# Designing a nanobody against shikimate kinase

The target is shikimate kinase from Bacillaceae, an enzyme in the pathway to aromatic amino acids. The site spans strand, helix and loop residues, combining nonpolar side chains with charged glutamates and lysines.

Target sequence: MKSLFLIGFMGSGKTSVMVSLARKLGLPYIDTDKAIEEEQEQRIPAIFEEEGEAAFRKYESEILQKMPKLDTVIATGGGIVEKEKNREWLKRNGTIVYLHTSLQEINKRLAEDQSRPLWKRHDKTALYTSRLAKYEDAATVRVTTDFKTPEQIADEIIELIKKQQYG

Starting nanobody: QLQLVESGGGLVQAGGSLRLSCTASGSPSIMGWFRQGPGKEREFVAYIWWSSGSTYYADSVKGRFTISRDNAKNTLYLQMNSLKSEDTAVYYCAALIIYPDGEVVWGKGTRVTVSS

Here is the predicted structure of the unmutated complex.
């Protein structure tokens, strides 16, 4: 099957959903942010601080192009959709699942997590709003995540993918 | 083309141990183990990020199975302890080739049978 790429804003639960989905499908999983850290031998906050956002976005595009196109569940960073080239690569090479989370729920989830450099440094509403259209542009299917467990979301994704296979 | 050669399968009593090996002809980014039990879908067991050694396990094997690798020998291992009858399966070595093809490469499989 084409690999499943999870996209969505930071705090949408992409990693937790990835793990649940991959387990239910019997597939391996990869997180692109983890893959960047493995290749750069650096934590993402350190990359931003020492090399800047432009360097991180370059690594992000490079790692995306290295992802398996078959039989893998892949979680992406919230900013993967910023570059048009990344959106085009995704549409060409995978089944793209947009995990839609309301801004209210994002704010609630991220109140406990201070490790997200862009969330600390940007107008949250503007960042969220600017990315919505880009997630929709890249998406094959959309699943709302508010008030759902990762397991419930994974089940919904599986049902949506089955409907596409049958028509 | 990357080739994977598996060994180490066999018959073992419940509670016993077995070690699987897989030799790769190249250097994949991620290698792992999958298994297919009788009448079941193939399922993920474990994988390892080749360069760093970072590991991930299916819940069903966590604490009982250990994935490891030897970079110098291009060899992947799966140490299986406290084996249960539900671990009976054909075990497949797999390589996740990140670039240029983006495909999963499979070994031929090695049979593990856990008897009670």
């Amino acid at each position: 099957m084409k690999s499943l790429f999870l996209i969505g804003f930071m705090g949408s639960g992409k990693t937790s959903v990835m793990v649940s989905l991959a387990r239910k499908l019997g597939l391996p999983y990869i997180d692109t942010d983890k893959a960047i850290e493995e290749e750069q031998e650096q934590r993402i906050p350190a990359i931003f601080e020492e090399e800047g956002e432009a360097a991180f976005r370059k690594y992000e595009s490079e790692i995306l192009q290295k992802m398996p196109k078959l039989d893998t569940v892949i979680a992406t960073g919230g900013g993967i959709v910023e570059k048009e080239k990344n959106r085009e690569w995704l549409k060409r090479n995978g089944t793209i699942v947009y995990l839609h989370t309301s801004l209210q729920e994002i704010n609630k989830r991220l109140a406990e997590d201070q490790s997200r450099p862009l969330w600390k440094r940007h107008d949250k509403t503007a960042l969220y709003t600017s990315r919505l259209a880009k997630y929709e542009d890249a998406a094959t299917v959309r699943v709302t995540t508010d008030f759902k467990t990762p397991e419930q979301i994974a089940d919904e994704i599986i049902e949506l993918i089955k409907k596409q296979q049958y028509g | 083309q990357l080739q994977l050669v598996e060994s180490g399968g066999g018959l073992v009593q419940a509670g016993g141990s077995l070690r699987l090996s897989c030799t790769a002809s190249g250097s994949p980014s991620i290698m792992g183990w999958f298994r297919q039990g009788p009448g079941k879908e193939r399922e993920f067991v474990a994988y390892i990020w080749w360069s760093s050694g970072s590991t991930y396990y299916a819940d069903s094997v966590k604490g009982r199975f250990t994935i490891s690798r030897d970079n110098a020998k291009n060899t992947l291992y799966l140490q299986m302890n406290s084996l249960k009858s539900e671990d009976t399966a054909v075990y497949y070595c797999a390589a996740l080739i990140i670039y240029p093809d983006g495909e999963v490469v499979w070994g031929k499989g090695t049979r593990v049978t856990v008897s009670s």

Numbering is sequential along each chain and follows no antibody scheme. All structures and outcomes here are predicted by computation, not measured. Each variant is made from, and compared with, the best design so far, called the template.

## S54D

Binder Ser54 starts out hydrogen-bonded to target Glu38. With aspartate in its place, the variant ranks far higher and becomes the template. Asp54 lies against target Lys34 and forms a salt bridge, which probably outweighs repulsion from nearby Glu38.

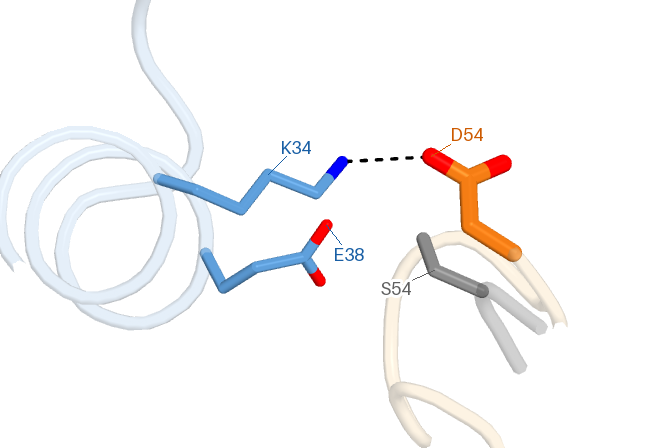
S54D, with the old side chain in gray, the new one in orange, and target Lys34 and Glu38 in blue. Dashes in these pictures mark polar contacts in a single prediction; the text counts only contacts that most of the models share.

## W49A and G102L

Binder Trp49 rests on target Ile30, Lys34, Ala35 and Glu38, while binder Gly102 skims the target from Gln65 to Lys69. Together, alanine at 49 and leucine at 102 are predicted to diminish binding greatly, and neither is kept. The complex cannot be modelled with confidence. Lost aromatic surface or crowding by leucine could be responsible, but this variant cannot separate them.

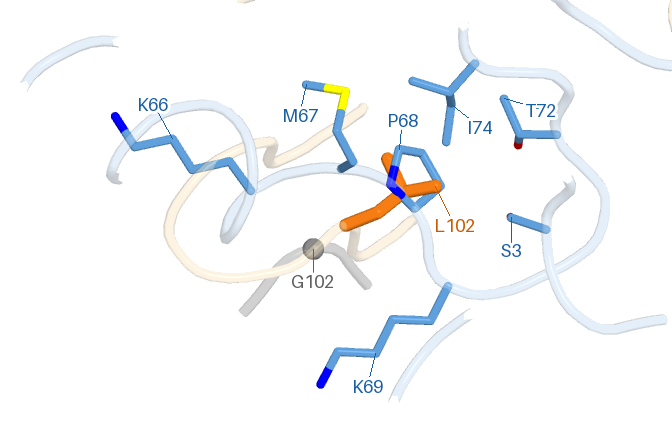
G102L, overlaid on the template's pose near target Lys66, Met67, Pro68 and Lys69.

## D101E

Binder Asp101 only grazes target Gln65 and Lys69. Lengthening it to glutamate leaves the ranking about level, so the template stands. Glu101 forms a salt bridge with Lys69, perhaps too exposed to water to add much.

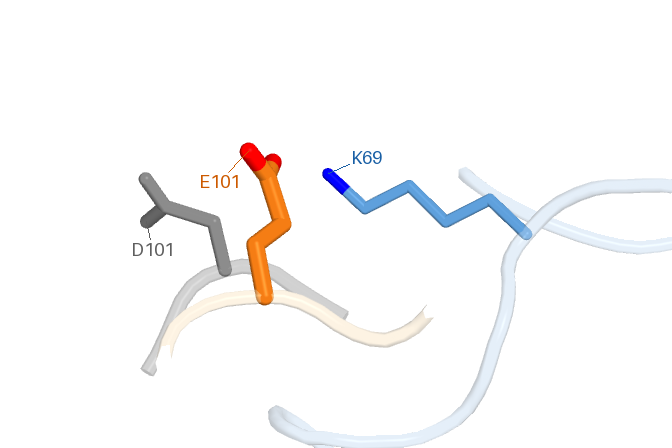
D101E beside target Lys69.

## S51R and L96I

Arginine replaces binder Ser51, which lightly touches target Glu38 and Glu41, and isoleucine replaces binder Leu96, which brushes target Pro28, Lys66 and Pro68. The pair is predicted to boost binding, and both enter the template.

Arg51 forms a salt bridge with Glu41 and a hydrogen bond to the Glu38 backbone, while Ile96 fits against target Pro28 and Ile30. Binder Ile98 and Tyr99 also gain contacts. Charge pairing, closer nonpolar packing or both may account for the gain.

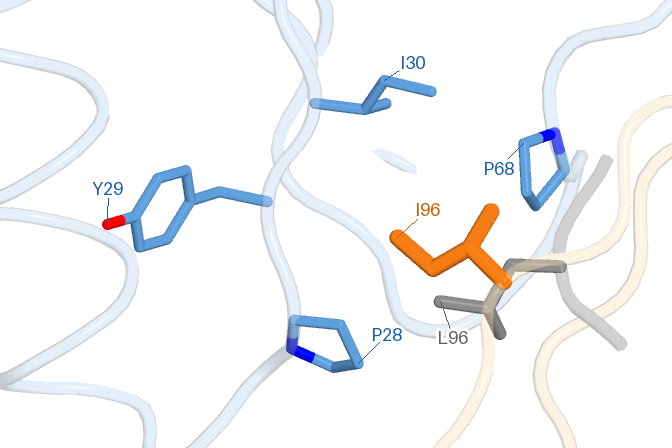
L96I among target Pro28, Tyr29, Ile30 and Pro68.

## D54Y and P100D

Binder Asp54, the partner of target Lys34, becomes tyrosine, and binder Pro100, at the edge of target Lys66, becomes aspartate. The variant ranks far lower and is set aside. Tyr54 still lies against Lys34 but cannot form the salt bridge, Asp100 only grazes target Gln65, and binder Ile98 and Tyr99 lose contacts. The missing charge pair is a plausible cause, as is a loop loosened by losing proline.

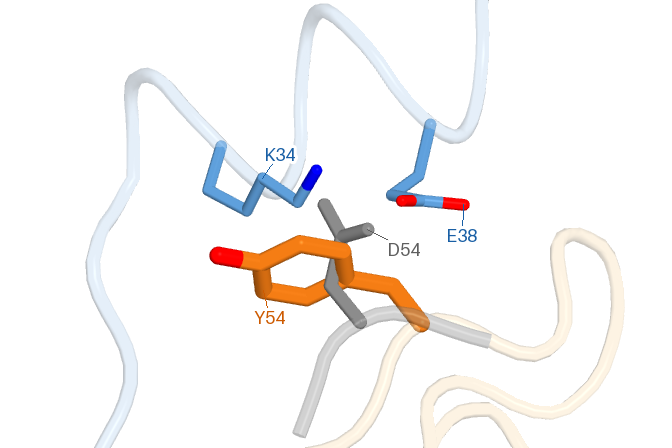
D54Y near target Lys34 and Glu38.

## Y56V and P100Q

Binder Tyr56 and Pro100 make marginal contact with target Tyr29 and Lys66, respectively. Replacing them with valine and glutamine is predicted to be harmless, though neither is carried forward. The new side chains remain peripheral, which may explain the tolerance despite some lost packing at binder Ile96 and Ile98.

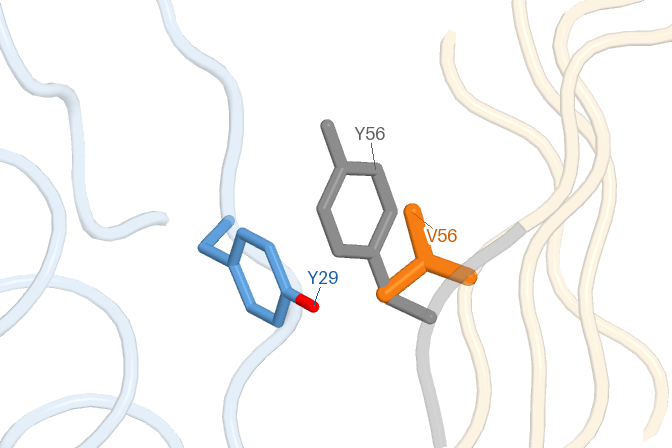
Y56V beside target Tyr29.

## Y56R

Binder Tyr56, on the fringe of target Tyr29, now becomes arginine. The ranking hardly moves, and tyrosine stays. Arg56 settles against Tyr29 while binder Ser52 loses a backbone hydrogen bond with target Glu38, changes that may offset each other.

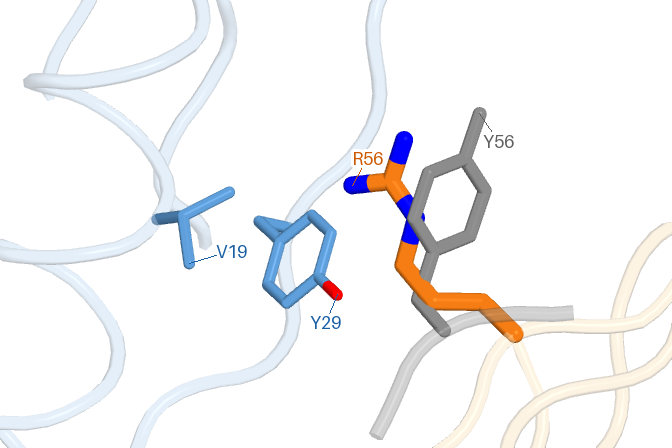
Y56R with target Val19 and Tyr29.

## I98V

Binder Ile98 nestles among target Ile30, Ile63, Lys66 and Met67. Shortening it to valine is predicted to be neutral, leaving the template unchanged. Val98 retains Lys66 and Met67, and binder Tyr99 picks up Ile63, possibly compensating for the smaller side chain.

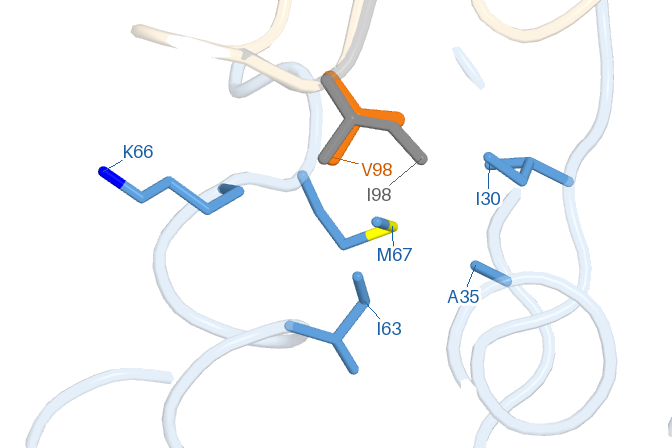
I98V among target Ile30, Ile63, Lys66 and Met67.

## Y47W

Binder Tyr47 leans on target Tyr29. Tryptophan here is predicted to be helpful and joins the template. Trp47 covers both Pro28 and Tyr29 of the target and hydrogen-bonds to the Tyr29 backbone. Its larger ring probably suits this surface well enough to outweigh contacts lost at binder Ile30 and Ile98.

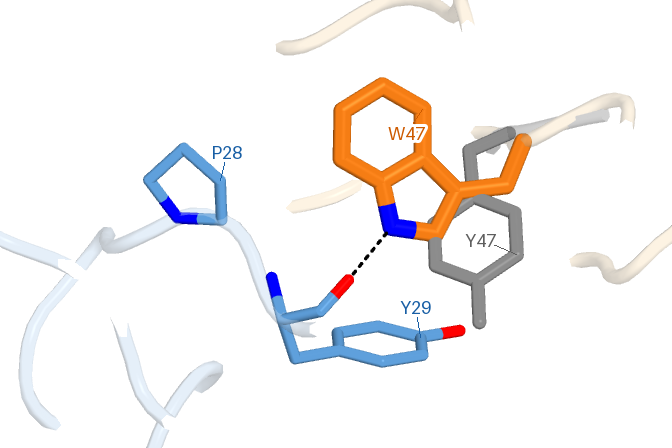
Y47W against target Pro28 and Tyr29.

## E103K

Binder Glu103 scarcely reaches target Pro68. Reversing its charge with lysine makes little difference to the ranking and is not adopted. Lys103 is equally peripheral, suggesting that charge matters little here.

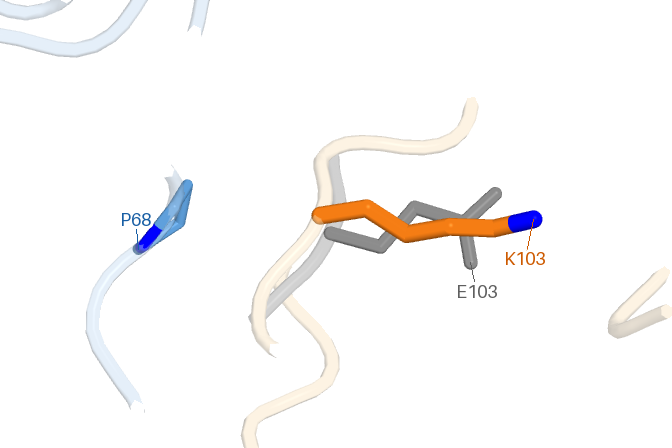
E103K near target Pro68.

## V104N

Binder Val104 sits against target Pro28 and Pro68. The asparagine variant ranks alongside the template, which keeps valine. Asn104 retains Pro28 and hydrogen-bonds to target Thr72 and the backbone of Leu70 and Asp71. These bonds may only repay the cost of stripping water from the amide and giving up Pro68.

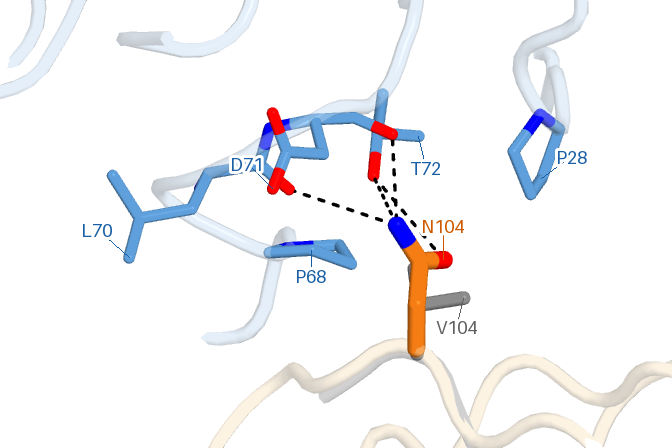
V104N with target Pro28, Pro68, Leu70, Asp71 and Thr72.

## Y56F

In the current template, binder Tyr56 brushes target Tyr29 and Lys34. Phenylalanine leaves predicted binding much the same and is not retained. Phe56 only skims Tyr29, so the missing hydroxyl apparently contributes little.

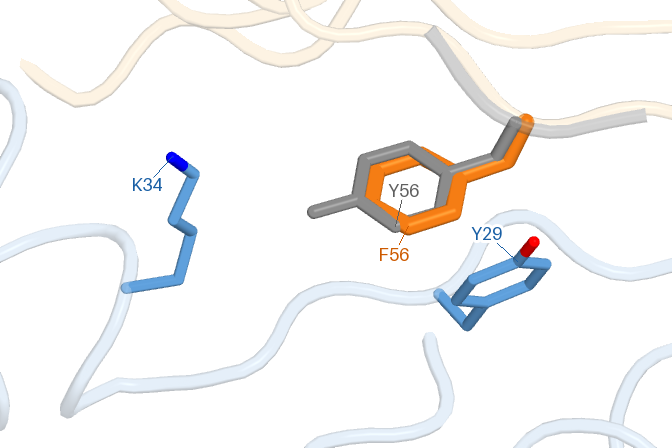
Y56F near target Tyr29 and Lys34.

## I98L

Binder Ile98 now has only slight contact with target Ile63, Lys66 and Met67. Its isomer leucine ranks about equally, so isoleucine remains. Leu98 packs against target Ile30, Lys66 and Met67; the contacts do not explain why this brings no gain.

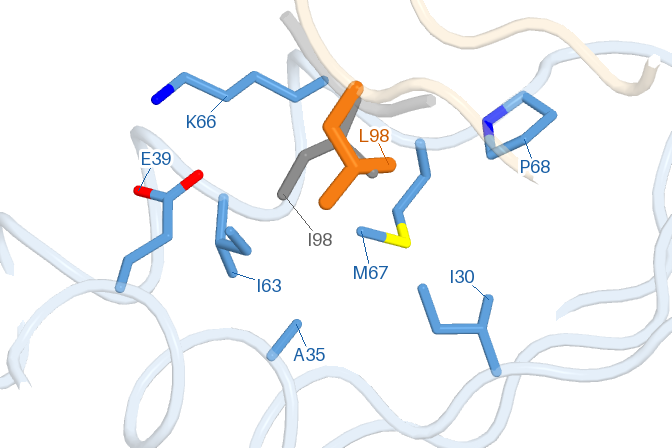
I98L among target Ile30, Ile63, Lys66 and Met67.

## Y56E

Glutamate takes the place of binder Tyr56, loosely adjacent to target Tyr29 and Lys34. No appreciable change in binding is predicted, and the template holds. Glu56 rests on Tyr29 and hydrogen-bonds to it, but this position seems largely indifferent to side-chain chemistry.

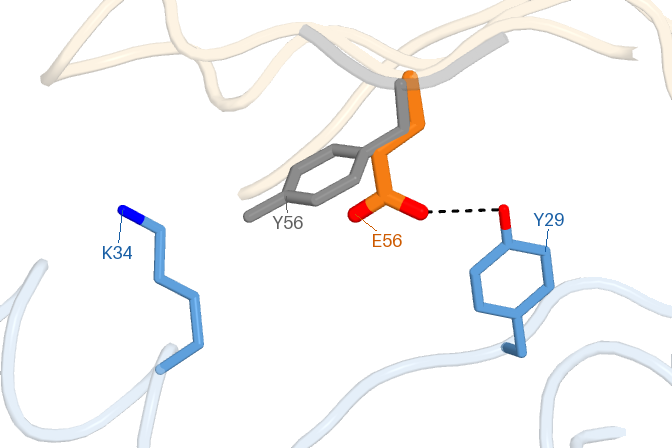
Y56E beside target Tyr29 and Lys34.

## W49Q

Binder Trp49 spans target Ile30, Lys34, Ala35 and Glu38. Glutamine is predicted to be very harmful and is dropped. Gln49 only grazes Lys34 and Glu38, and binder Arg51 and Asp54 also lose some contact. A flexible amide probably cannot supply the ring's broad packing surface.

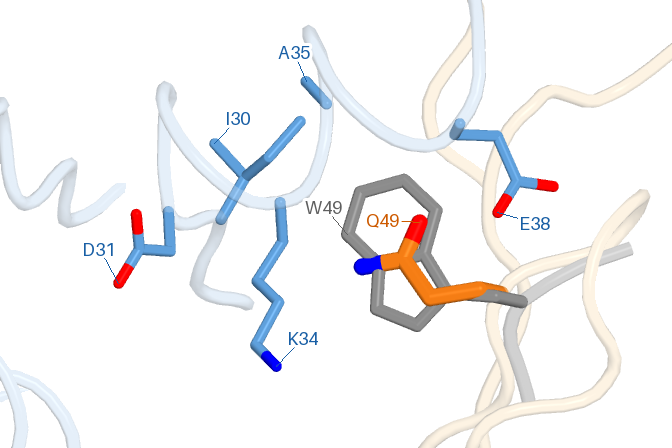
W49Q facing target Ile30, Lys34, Ala35 and Glu38.

## W49Y

Tyrosine replaces binder Trp49 over the same target patch. The variant ranks about level with the template, which retains tryptophan. Tyr49 keeps the packing against target Lys34 and Glu38, though not Ile30 and Ala35. A smaller aromatic ring evidently can suffice, perhaps by covering the nonpolar stems of the charged residues.

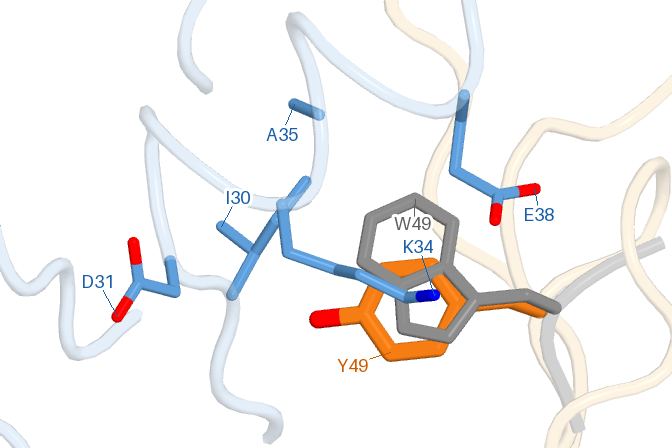
W49Y facing target Ile30, Lys34, Ala35 and Glu38.

## R51K

Binder Arg51 pairs with target Glu41 and hydrogen-bonds to the backbone of target Glu38 and Glu39. Lysine is predicted to be harmless but does not displace it. Lys51 makes only faint contact with these glutamates. General electrostatic attraction may be enough, or Ile96 may account for much of the earlier joint gain.

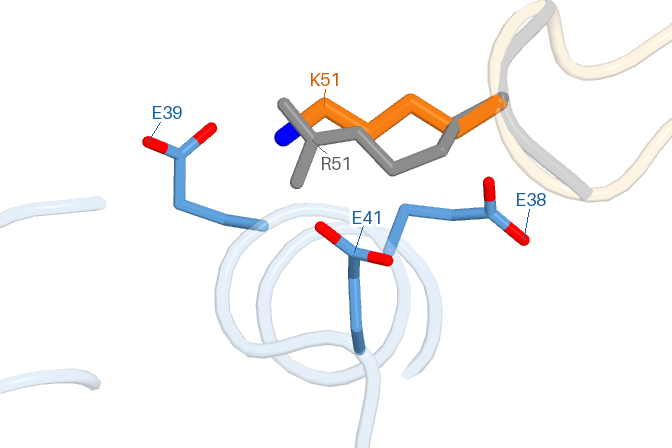
R51K near target Glu38, Glu39 and Glu41.

## W49N

Binder Trp49, lying across target Ile30, Lys34, Ala35 and Glu38, becomes asparagine. Predicted binding diminishes sharply, so the template stands. Asn49 hydrogen-bonds to Glu38, but the ring's packing disappears, and binder Arg51 and Ser52 lose hydrogen bonds. A small polar group seems a poor substitute for aromatic surface.

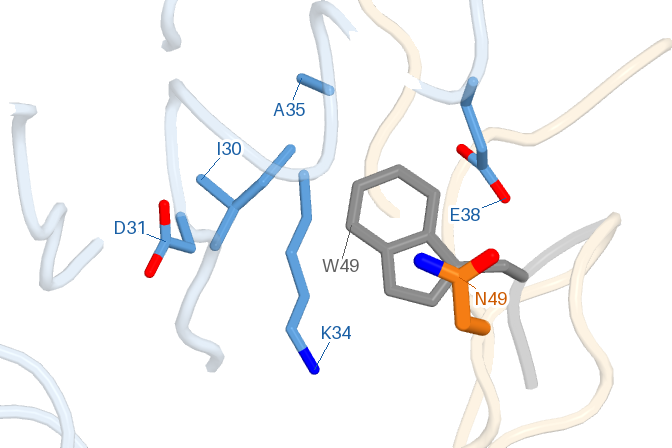
W49N facing target Ile30, Lys34, Ala35 and Glu38.

## What this target wants from a binder

The best design carries Y47W, S51R, S54D and L96I. It ranks far higher than the start, and its interface is predicted with confidence.

Final nanobody: QLQLVESGGGLVQAGGSLRLSCTASGSPSIMGWFRQGPGKEREFVAWIWWRSGDTYYADSVKGRFTISRDNAKNTLYLQMNSLKSEDTAVYYCAAIIIYPDGEVVWGKGTRVTVSS

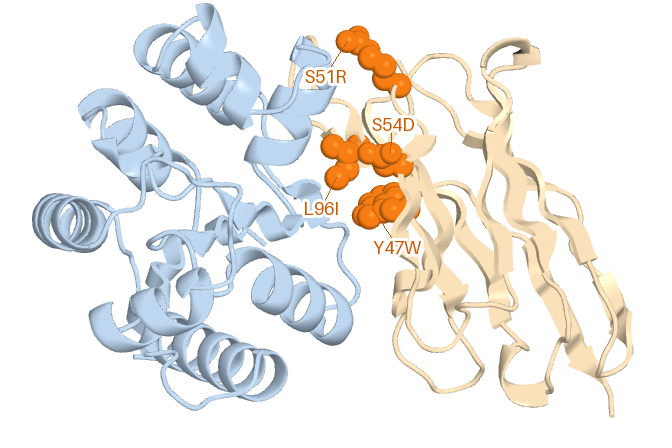
The final complex, with the target in pale blue, the binder in pale orange and the side chains of Y47W, S51R, S54D and L96I as orange spheres.

The predictions favor an aromatic center on the binder: tryptophan at 47, over target Pro28 and Tyr29, and tryptophan or tyrosine at 49, against target Lys34 and Glu38. Beside it they favor aspartate at 54, opposite Lys34. Arginine at 51, facing the target's glutamates, and isoleucine at 96, on target Pro28, Ile30 and Pro68, are favored as a pair, with lysine serving about equally at 51. Binder Phe34, Val104 and Trp106 complete the modelled packing around Pro28.

The predictions argue against trading the ring at 49 for a smaller, nonaromatic side chain, and against combining D54Y with P100D. Binder positions 56, 98, 101, 103 and 104 tolerate the replacements tried, but an extra hydrogen bond or salt bridge there is not by itself a reason to expect stronger binding.